# Shaping a minibinder for a DUF1330 domain-containing protein

The target, a DUF1330 domain-containing protein from Alphaproteobacteria: MNVNLTQTEFTQWYGAGNDGNAPTVAQWSEVLARPADKPVTLINFFKLREKARYDDKQDEVSGEDAFGKYAAVSIPTMERVGGKFLFVGPYKGMFLGQDEDWDLVAIGSYPDLQALVALYADEGYREVFHHRTAACERQKVIVCGD

The starting 91-residue minibinder: SKRLRKEILEFLEKLEKKVLAAIKDPEELRRSREYFKQLYDIVRNPGSTRLYMWFGIMVLAHKATSNAGLPVEAYLKAVEELLEIFSSNPN

Folding the sequences together gives this model.
Amino acid sequence: MNVNLTQTEFTQWYGAGNDGNAPTVAQWSEVLARPADKPVTLINFFKLREKARYDDKQDEVSGEDAFGKYAAVSIPTMERVGGKFLFVGPYKGMFLGQDEDWDLVAIGSYPDLQALVALYADEGYREVFHHRTAACERQKVIVCGD
Amino acid sequence: SKRLRKEILEFLEKLEKKVLAAIKDPEELRRSREYFKQLYDIVRNPGSTRLYMWFGIMVLAHKATSNAGLPVEAYLKAVEELLEIFSSNPN
């Protein structure tokens, strides 16, 4: 397991998170400091672009199709590392609180920190992650636990 | 759209036949039928967005093909077909 990986290695792979498409150094540090044996739950909110944007250039590929390229690889990878989807569904608005605007909510559960680390360290996952960045106008991922 | 959902349902029927034909164990057969029921429910629900159908179908298709003991290549080929259906039916 790759629990010894540092935020430095993750930021080298995913960037510094300044555009909101990857965790920042501080966000990596916080999640990596969690107890190794406790489950981790990530609540993902995605707002998709109409057209994907690769390397600051608009593409003919839709945001949905670009997200599909990411999902095709990320879904098997998540299950292989022991992750599970607790919920996947369309965003339907705020029941309480200030208005937000999203398209999709996905809730993933990881049995321990090592499973989450293994997902993000996986070479195939790293290779396709840019499709998720290209697909998303905005994204938000909330860490929950036990 | 109606055309997109019709093509997705036809795709799911083909995938279901392939998956169920690969299963010998009655419990695995029952479980895979449950996955396909969920898939049909997603596609037939008018509240399902394009993105939700994308993601939900990929998740459940992976579970169904894995449960049948099919190689990951069968899942990837199914995903490739699904991508073509969505590309042929833009918003």
């Amino acid at each position: 397991m790759n629990v010894n990986l540092t935020q430095t290695e993750f930021t080298q792979w995913y960037g510094a998170g300044n555009d909101g498409n990857a965790p920042t150094v501080a966000q990596w540090s916080e999640v990596l400091a969690r107890p190794a044996d406790k489950p981790v739950t990530l609540i993902n909110f995605f707002k998709l672009r109409e057209k994907a944007r690769y390397d600051d250039k608009q593409d003919e590929v839709s945001g949905e199709d670009a997200f599909g390229k990411y999902a095709a690889v990320s879904i098997p990878t998540m299950e292989r590392v022991g992750g599970k989807f607790l919920f996947v569904g369309p965003y339907k608005g705020m029941f309480l609180g200030q208005d937000e605007d999203w398209d999709l909510v996905a809730i993933g559960s990881y049995p321990d920190l090592q499973a989450l680390v293994a997902l993000y360290a996986d070479e195939g996952y790293r290779e396709v992650f840019h499709h998720r960045t290209a697909a998303c106008e905005r994204q938000k991922v909330i860490v929950c636990g036990d | 759209s109606k055309r997109l959902r019709k093509e997705i349902l036809e795709f799911l029927e083909k995938l279901e036949k392939k998956v169920l034909a690969a299963i010998k164990d009655p419990e695995e057969l029952r479980r895979s039928r449950e996955y396909f029921k969920q898939l049909y429910d997603i596609v037939r629900n008018p509240g399902s967005t394009r993105l939700y159908m994308w993601f939900g179908i990929m998740v459940l298709a992976h579970k169904a093909t894995s449960n049948a003991g099919l190689p990951v290549e069968a899942y990837l080929k199914a995903v490739e077909e699904l991508l073509e259906i969505f590309s042929s039916n833009p918003n």

The target site combines a helical stretch, from Glu64 to Glu79, with strand residues including Leu48, Phe85, Val88 and Leu104. The binder faces it mainly with helices 3 and 4. All structures and outcomes here are computed predictions, and none comes from an experiment.

## p.Ser87Arg

Ser87, on binder helix 4, only grazes target Asp65. What does arginine do here?

Result: The substitution is predicted to stabilize the complex and is carried forward. Arg87 forms a salt bridge with Asp65, probably because its long, positive side chain reaches the carboxylate.

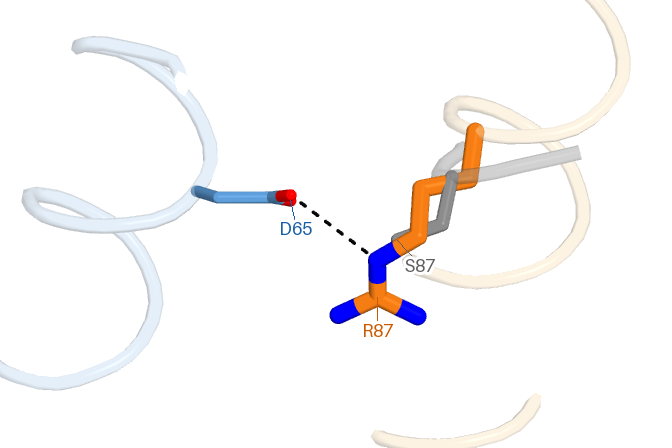
Here p.Ser87Arg appears beside target Asp65, with the old side chain gray, the new one orange and the target residue blue. Dashes in these pictures mark polar contacts in a single prediction; a bond that most other predictions lack is treated as absent in the text.

## p.Thr49Ala

Binder loop residue Thr49 rests against target Pro90. What if it shrinks to alanine?

Result: Predicted stability is about the same, so Thr49 stays. Alanine still meets Pro90, suggesting that threonine's hydroxyl and branch add little.

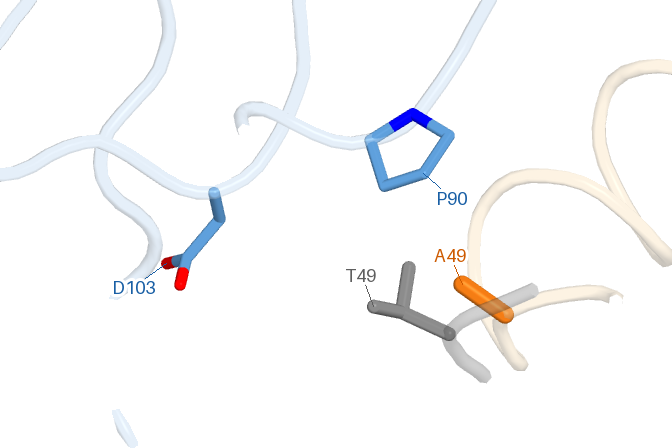
A close-up shows p.Thr49Ala with target Pro90 and Asp103.

## p.Tyr75Gln

Tyr75, on binder helix 4, lies against target Pro76. How does glutamine compare?

Result: This candidate is predicted to destabilize the complex greatly and is dropped. No reliable arrangement emerges, but flexible, polar glutamine plausibly cannot replace a flat ring against proline.

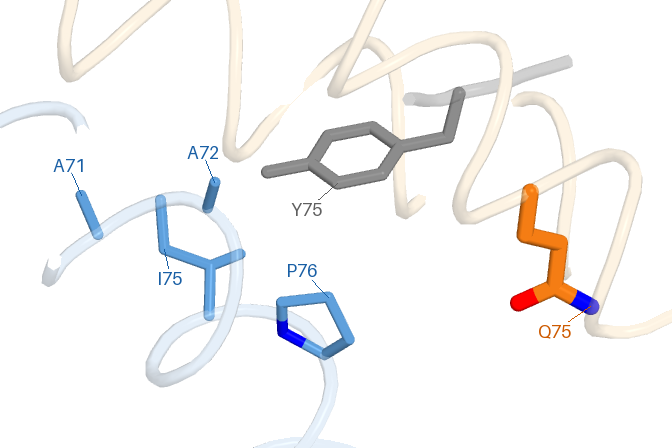
Target Ala71, Ala72, Ile75 and Pro76 are drawn with p.Tyr75Gln.

## p.Trp54Met/p.Met58Leu

On binder helix 3, Trp54 touches target Glu64, Phe67 and Gly68, while Met58 touches target Ile75. What follows from replacing both?

Result: The pair is predicted to stabilize the complex greatly, and both are kept. Met54 meets target Glu64 and Gly68, and Leu58 meets target Ala71. Target Ala72 gains a backbone hydrogen bond from binder Tyr75 and contact with binder Val79. Removing the bulky tryptophan may let the helices settle closer, though neither substitution can be credited alone.

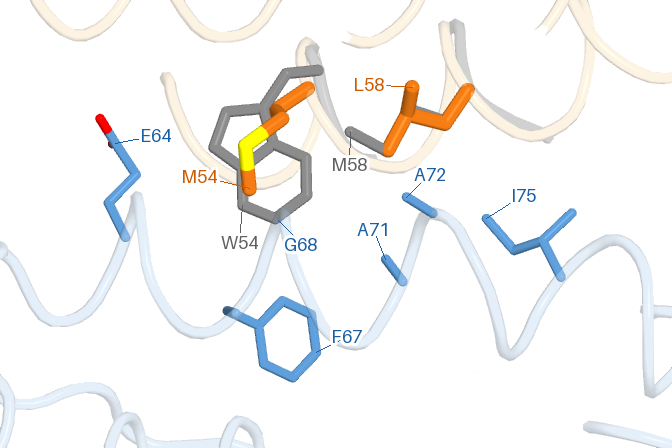
The pair p.Trp54Met/p.Met58Leu appears with target Glu64, Gly68, Ala71 and Ile75.

## p.Tyr52His/p.Tyr75Leu

Binder Tyr52, on helix 3, covers target Val88, Gly89, Pro90 and Leu104; binder Tyr75 engages target Ala72 and Pro76. How do histidine and leucine fare?

Result: Together they are predicted to destabilize the complex greatly, and both tyrosines stay. His52 hydrogen-bonds to the Val88 backbone but loses Leu104, while Leu75 makes no lasting target contact. Either loss could contribute.

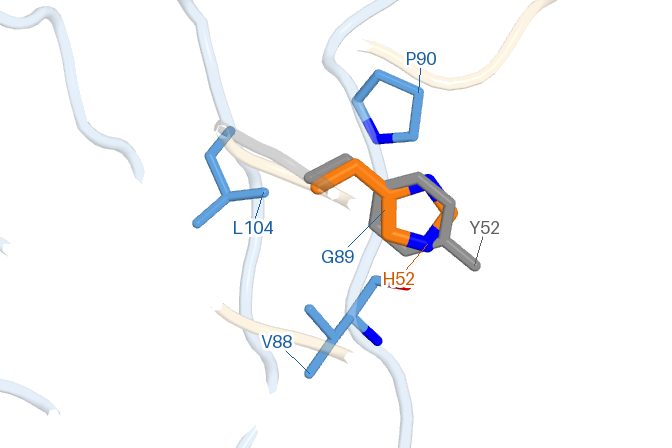
This view shows p.Tyr52His with target Val88, Gly89, Pro90 and Leu104.

## p.Leu83Tyr

Leu83, on binder helix 4, sits against target Gly68. What does a larger, aromatic side chain bring?

Result: Tyrosine is predicted to destabilize the complex and is set aside. It hydrogen-bonds to the Gly68 backbone and reaches target Ala72, but binder Arg87 loses its salt bridge and binder Val79 its contact. The ring may wedge its neighbors away from the target.

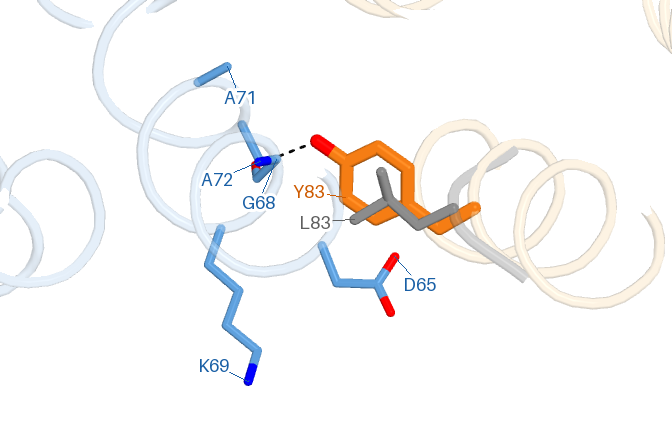
Target Asp65, Gly68 and Ala72 accompany p.Leu83Tyr.

## p.Val79Ala

Val79, also on binder helix 4, contacts target Ala72. What happens with alanine?

Result: The smaller residue is predicted to stabilize the complex and joins the best design so far. Ala79 only brushes Ala72, but binder Tyr75 now packs against that residue, and binder Leu58 reaches target Ile75. Less bulk probably lets these neighbors approach.

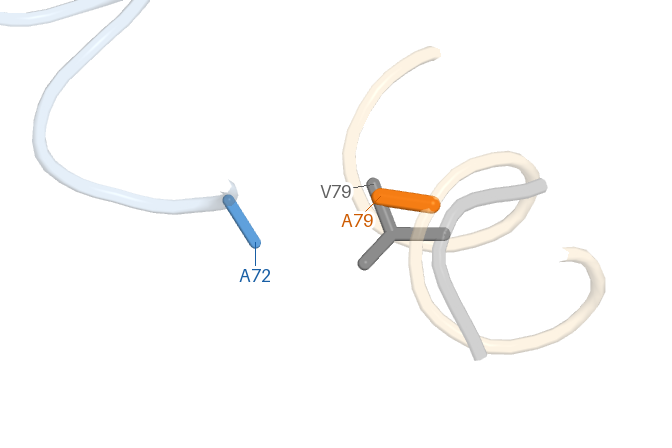
A close-up shows p.Val79Ala beside target Ala72.

## p.Arg87His

Binder Arg87 forms a salt bridge with target Asp65. Does a switch to histidine matter?

Result: The prediction is essentially unchanged, and arginine remains. His87 touches Asp65 and hydrogen-bonds to it, so a polar partner with enough reach may suffice.

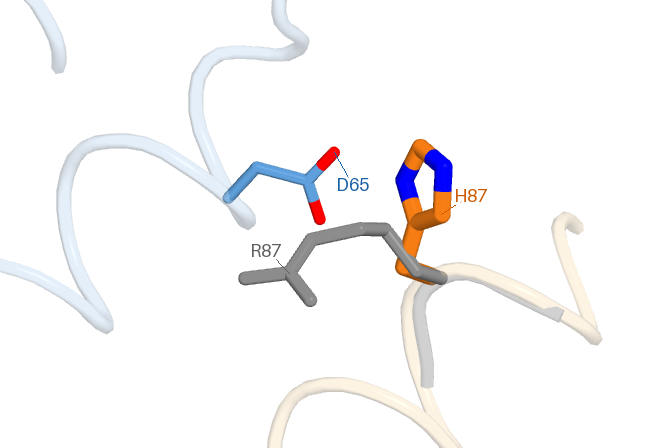
Target Asp65 is drawn with p.Arg87His.

## p.Val59Pro

Val59, on binder helix 3, touches target Ile75 and Phe85. What does proline change?

Result: It is predicted to destabilize the complex greatly and is discarded. Pro59 keeps Ile75 but loses Phe85, and contacts shift across binder residues 49 to 52. Lacking a backbone amide hydrogen, proline probably distorts the helix.

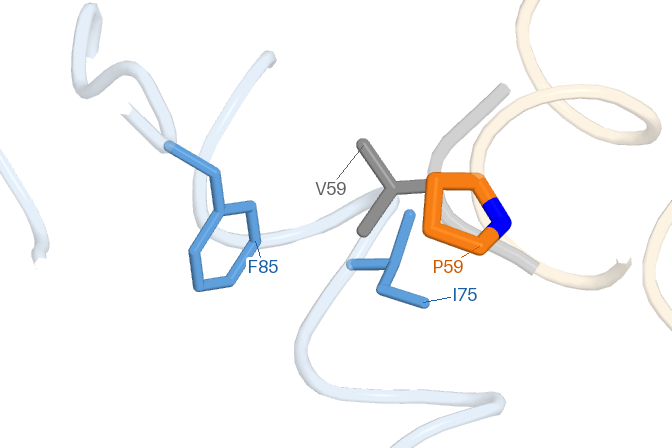
Here p.Val59Pro appears with target Ile75 and Phe85.

## p.Met54Gln/p.Leu58Val

Binder Met54 now contacts target Glu64, and binder Leu58 contacts target Ala71 and Ile75. How do glutamine and valine compare?

Result: This pair is predicted to destabilize the complex greatly and is dropped. With no dependable structure, the cause is uncertain: glutamine adds polarity, while valine is shorter and less suited to helices.

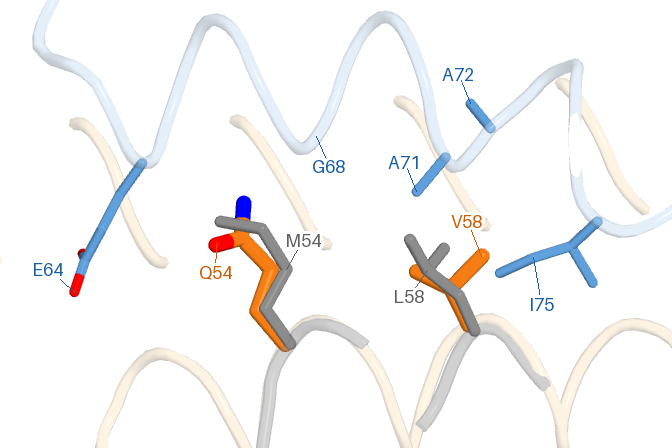
This view shows p.Met54Gln/p.Leu58Val with target Glu64, Ala71 and Ile75.

## p.Phe55Lys/p.Leu83Tyr

Phe55, on binder helix 3, nestles among target Phe67, Ala71, Ile75, Phe85, Val88 and Leu104; binder Leu83 meets target Gly68. What if they become lysine and tyrosine?

Result: The candidate is predicted to destabilize the complex greatly and is not kept. The binder cannot be placed reliably. Burying lysine's charge in a hydrophobic patch is a likely cost, although Tyr83 is also unfavorable alone.

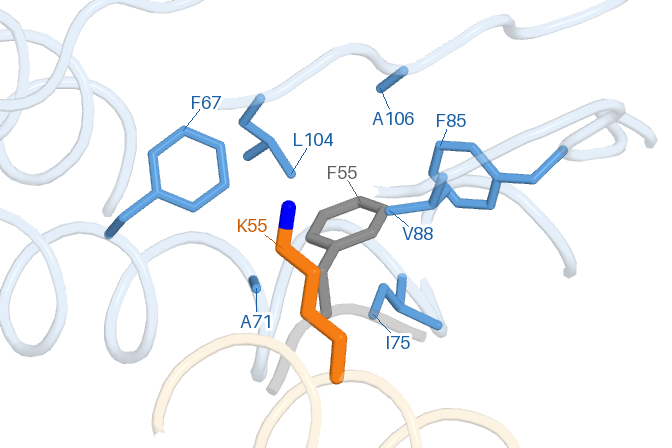
Target Phe67, Ile75, Phe85, Val88 and Leu104 are shown with p.Phe55Lys.

## p.Tyr52Phe/p.Ala79Ile

Binder Tyr52 lies across the target's strands, and binder Ala79 skims target Ala72. What comes of removing a hydroxyl from one and enlarging the other?

Result: The combination is predicted to destabilize the complex, so neither is adopted. Phe52 keeps the same partners and Ile79 still only skims Ala72, but binder Tyr75 loses its hydrogen bond and packing there. Crowding by isoleucine is plausible, though it is not tested alone.

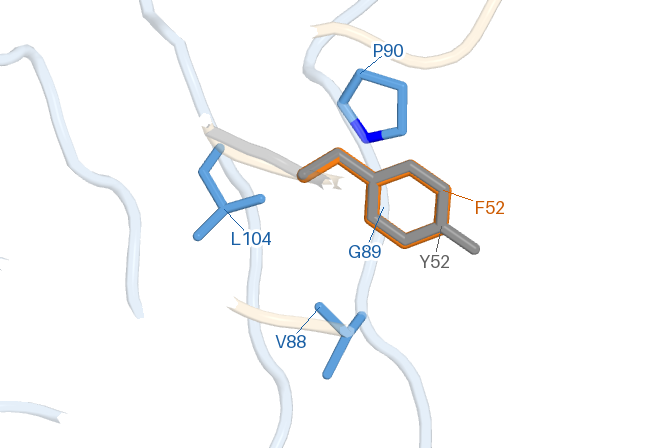
A close-up shows p.Tyr52Phe with target Val88, Gly89, Pro90 and Leu104.

## p.Arg50Asn/p.Met54Tyr

Arg50 and Met54, on binder helix 3, both touch target Glu64, the arginine through a salt bridge. What do asparagine and tyrosine do?

Result: They are predicted to destabilize the complex greatly and are set aside. No trustworthy arrangement emerges; the missing positive charge, renewed aromatic bulk at position 54, or both may be responsible.

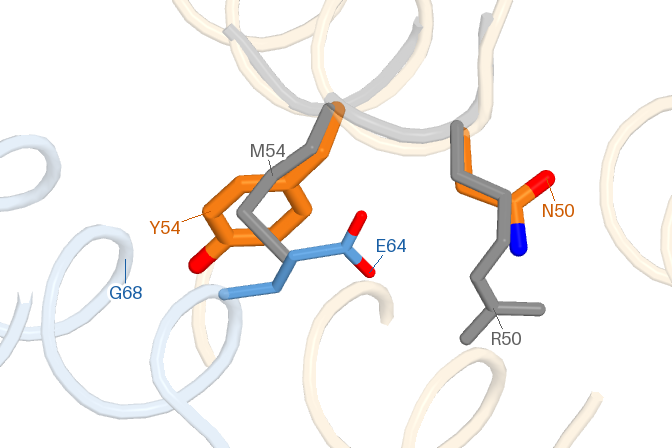
The pair p.Arg50Asn/p.Met54Tyr appears with target Glu64 and Gly68.

## p.Val59Leu/p.Val72Phe

Binder Val59 contacts target Ile75 and Phe85, while Val72, on binder helix 4, scarcely reaches target Pro76. What if both grow?

Result: Predicted stability holds about level, and both valines stay. Leu59 retains its partners and Phe72 settles against Pro76, while binder His62 loses contact with target Ile75. The gain and loss may offset each other.

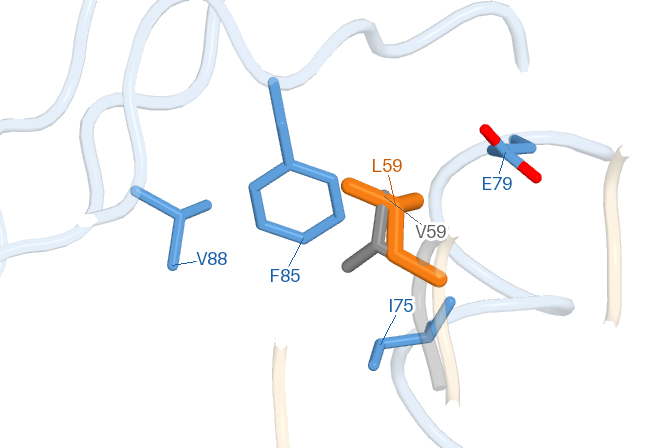
Target Ile75, Glu79, Phe85 and Val88 accompany p.Val59Leu.

## p.Leu51Arg/p.Tyr75Arg

Leu51, on binder helix 3, touches target Leu48, Phe67 and Leu104; binder Tyr75 engages target Ala72 and Pro76. How does arginine fare at both positions?

Result: The pair is predicted to destabilize the complex greatly and is discarded. Its contacts cannot be modelled with confidence, but charged side chains probably suit these largely nonpolar surfaces poorly.

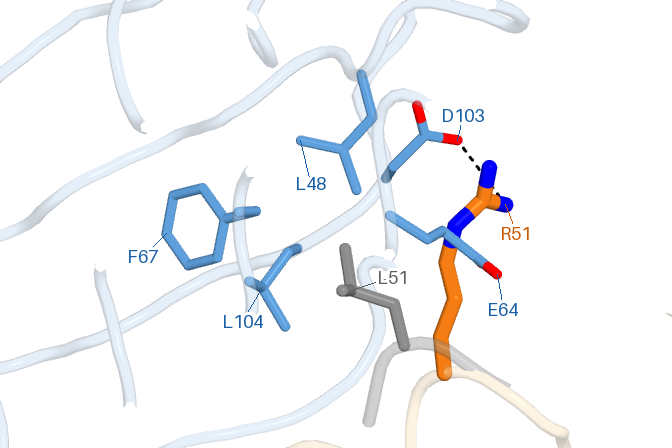
This view shows p.Leu51Arg with target Leu48, Phe67 and Leu104.

## p.Leu51Thr

Binder Leu51 again starts against target Leu48, Phe67 and Leu104. What about threonine?

Result: Little change in stability is predicted, and leucine remains. Thr51 keeps Leu48 and Leu104 and trades Phe67 for target Asp103, suggesting that a smaller, uncharged residue can serve.

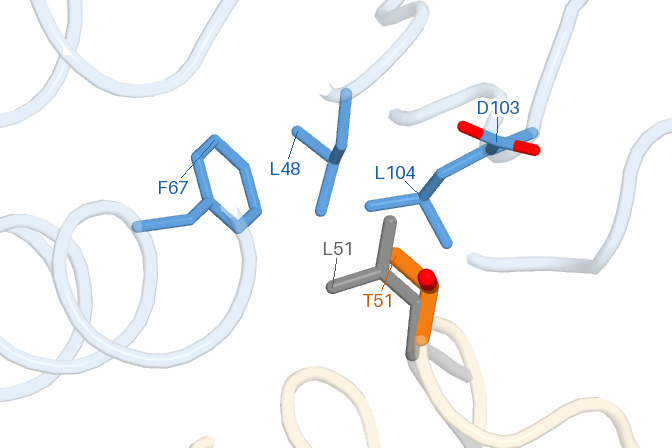
Here p.Leu51Thr appears with target Leu48, Phe67, Asp103 and Leu104.

## What does this target want from a binder?

The best design overall carries p.Trp54Met/p.Met58Leu/p.Val79Ala/p.Ser87Arg. Together these are predicted to stabilize the complex greatly relative to the start, with a confidently modelled interface.

Its sequence: SKRLRKEILEFLEKLEKKVLAAIKDPEELRRSREYFKQLYDIVRNPGSTRLYMMFGILVLAHKATSNAGLPVEAYLKAAEELLEIFRSNPN

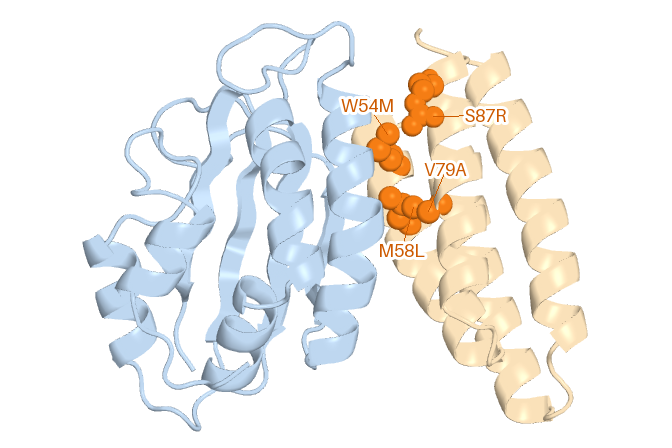
The whole final complex shows the target in pale blue, the binder in pale orange and side chains that differ from the start as orange spheres.

The predictions favor a hydrophobic face on binder helix 3. Phe55 bridges the target's helix and strands, flanked by Leu51, the ring of Tyr52 and Val59, while methionine and leucine are the preferred pair at positions 54 and 58.

On binder helix 4, they favor Tyr75 for its packing and its hydrogen bond to the target backbone, a small residue at 79, and leucine over tyrosine at 83. Binder Arg50 and Arg87 complement acidic target Glu64 and Asp65, with histidine about as suitable at 87.

The predictions disfavor proline within helix 3 and, judging from paired substitutions, charges against the nonpolar surfaces. They also argue against extra bulk facing target Gly68 and Ala72, where a new contact can cost its neighbors more than it adds.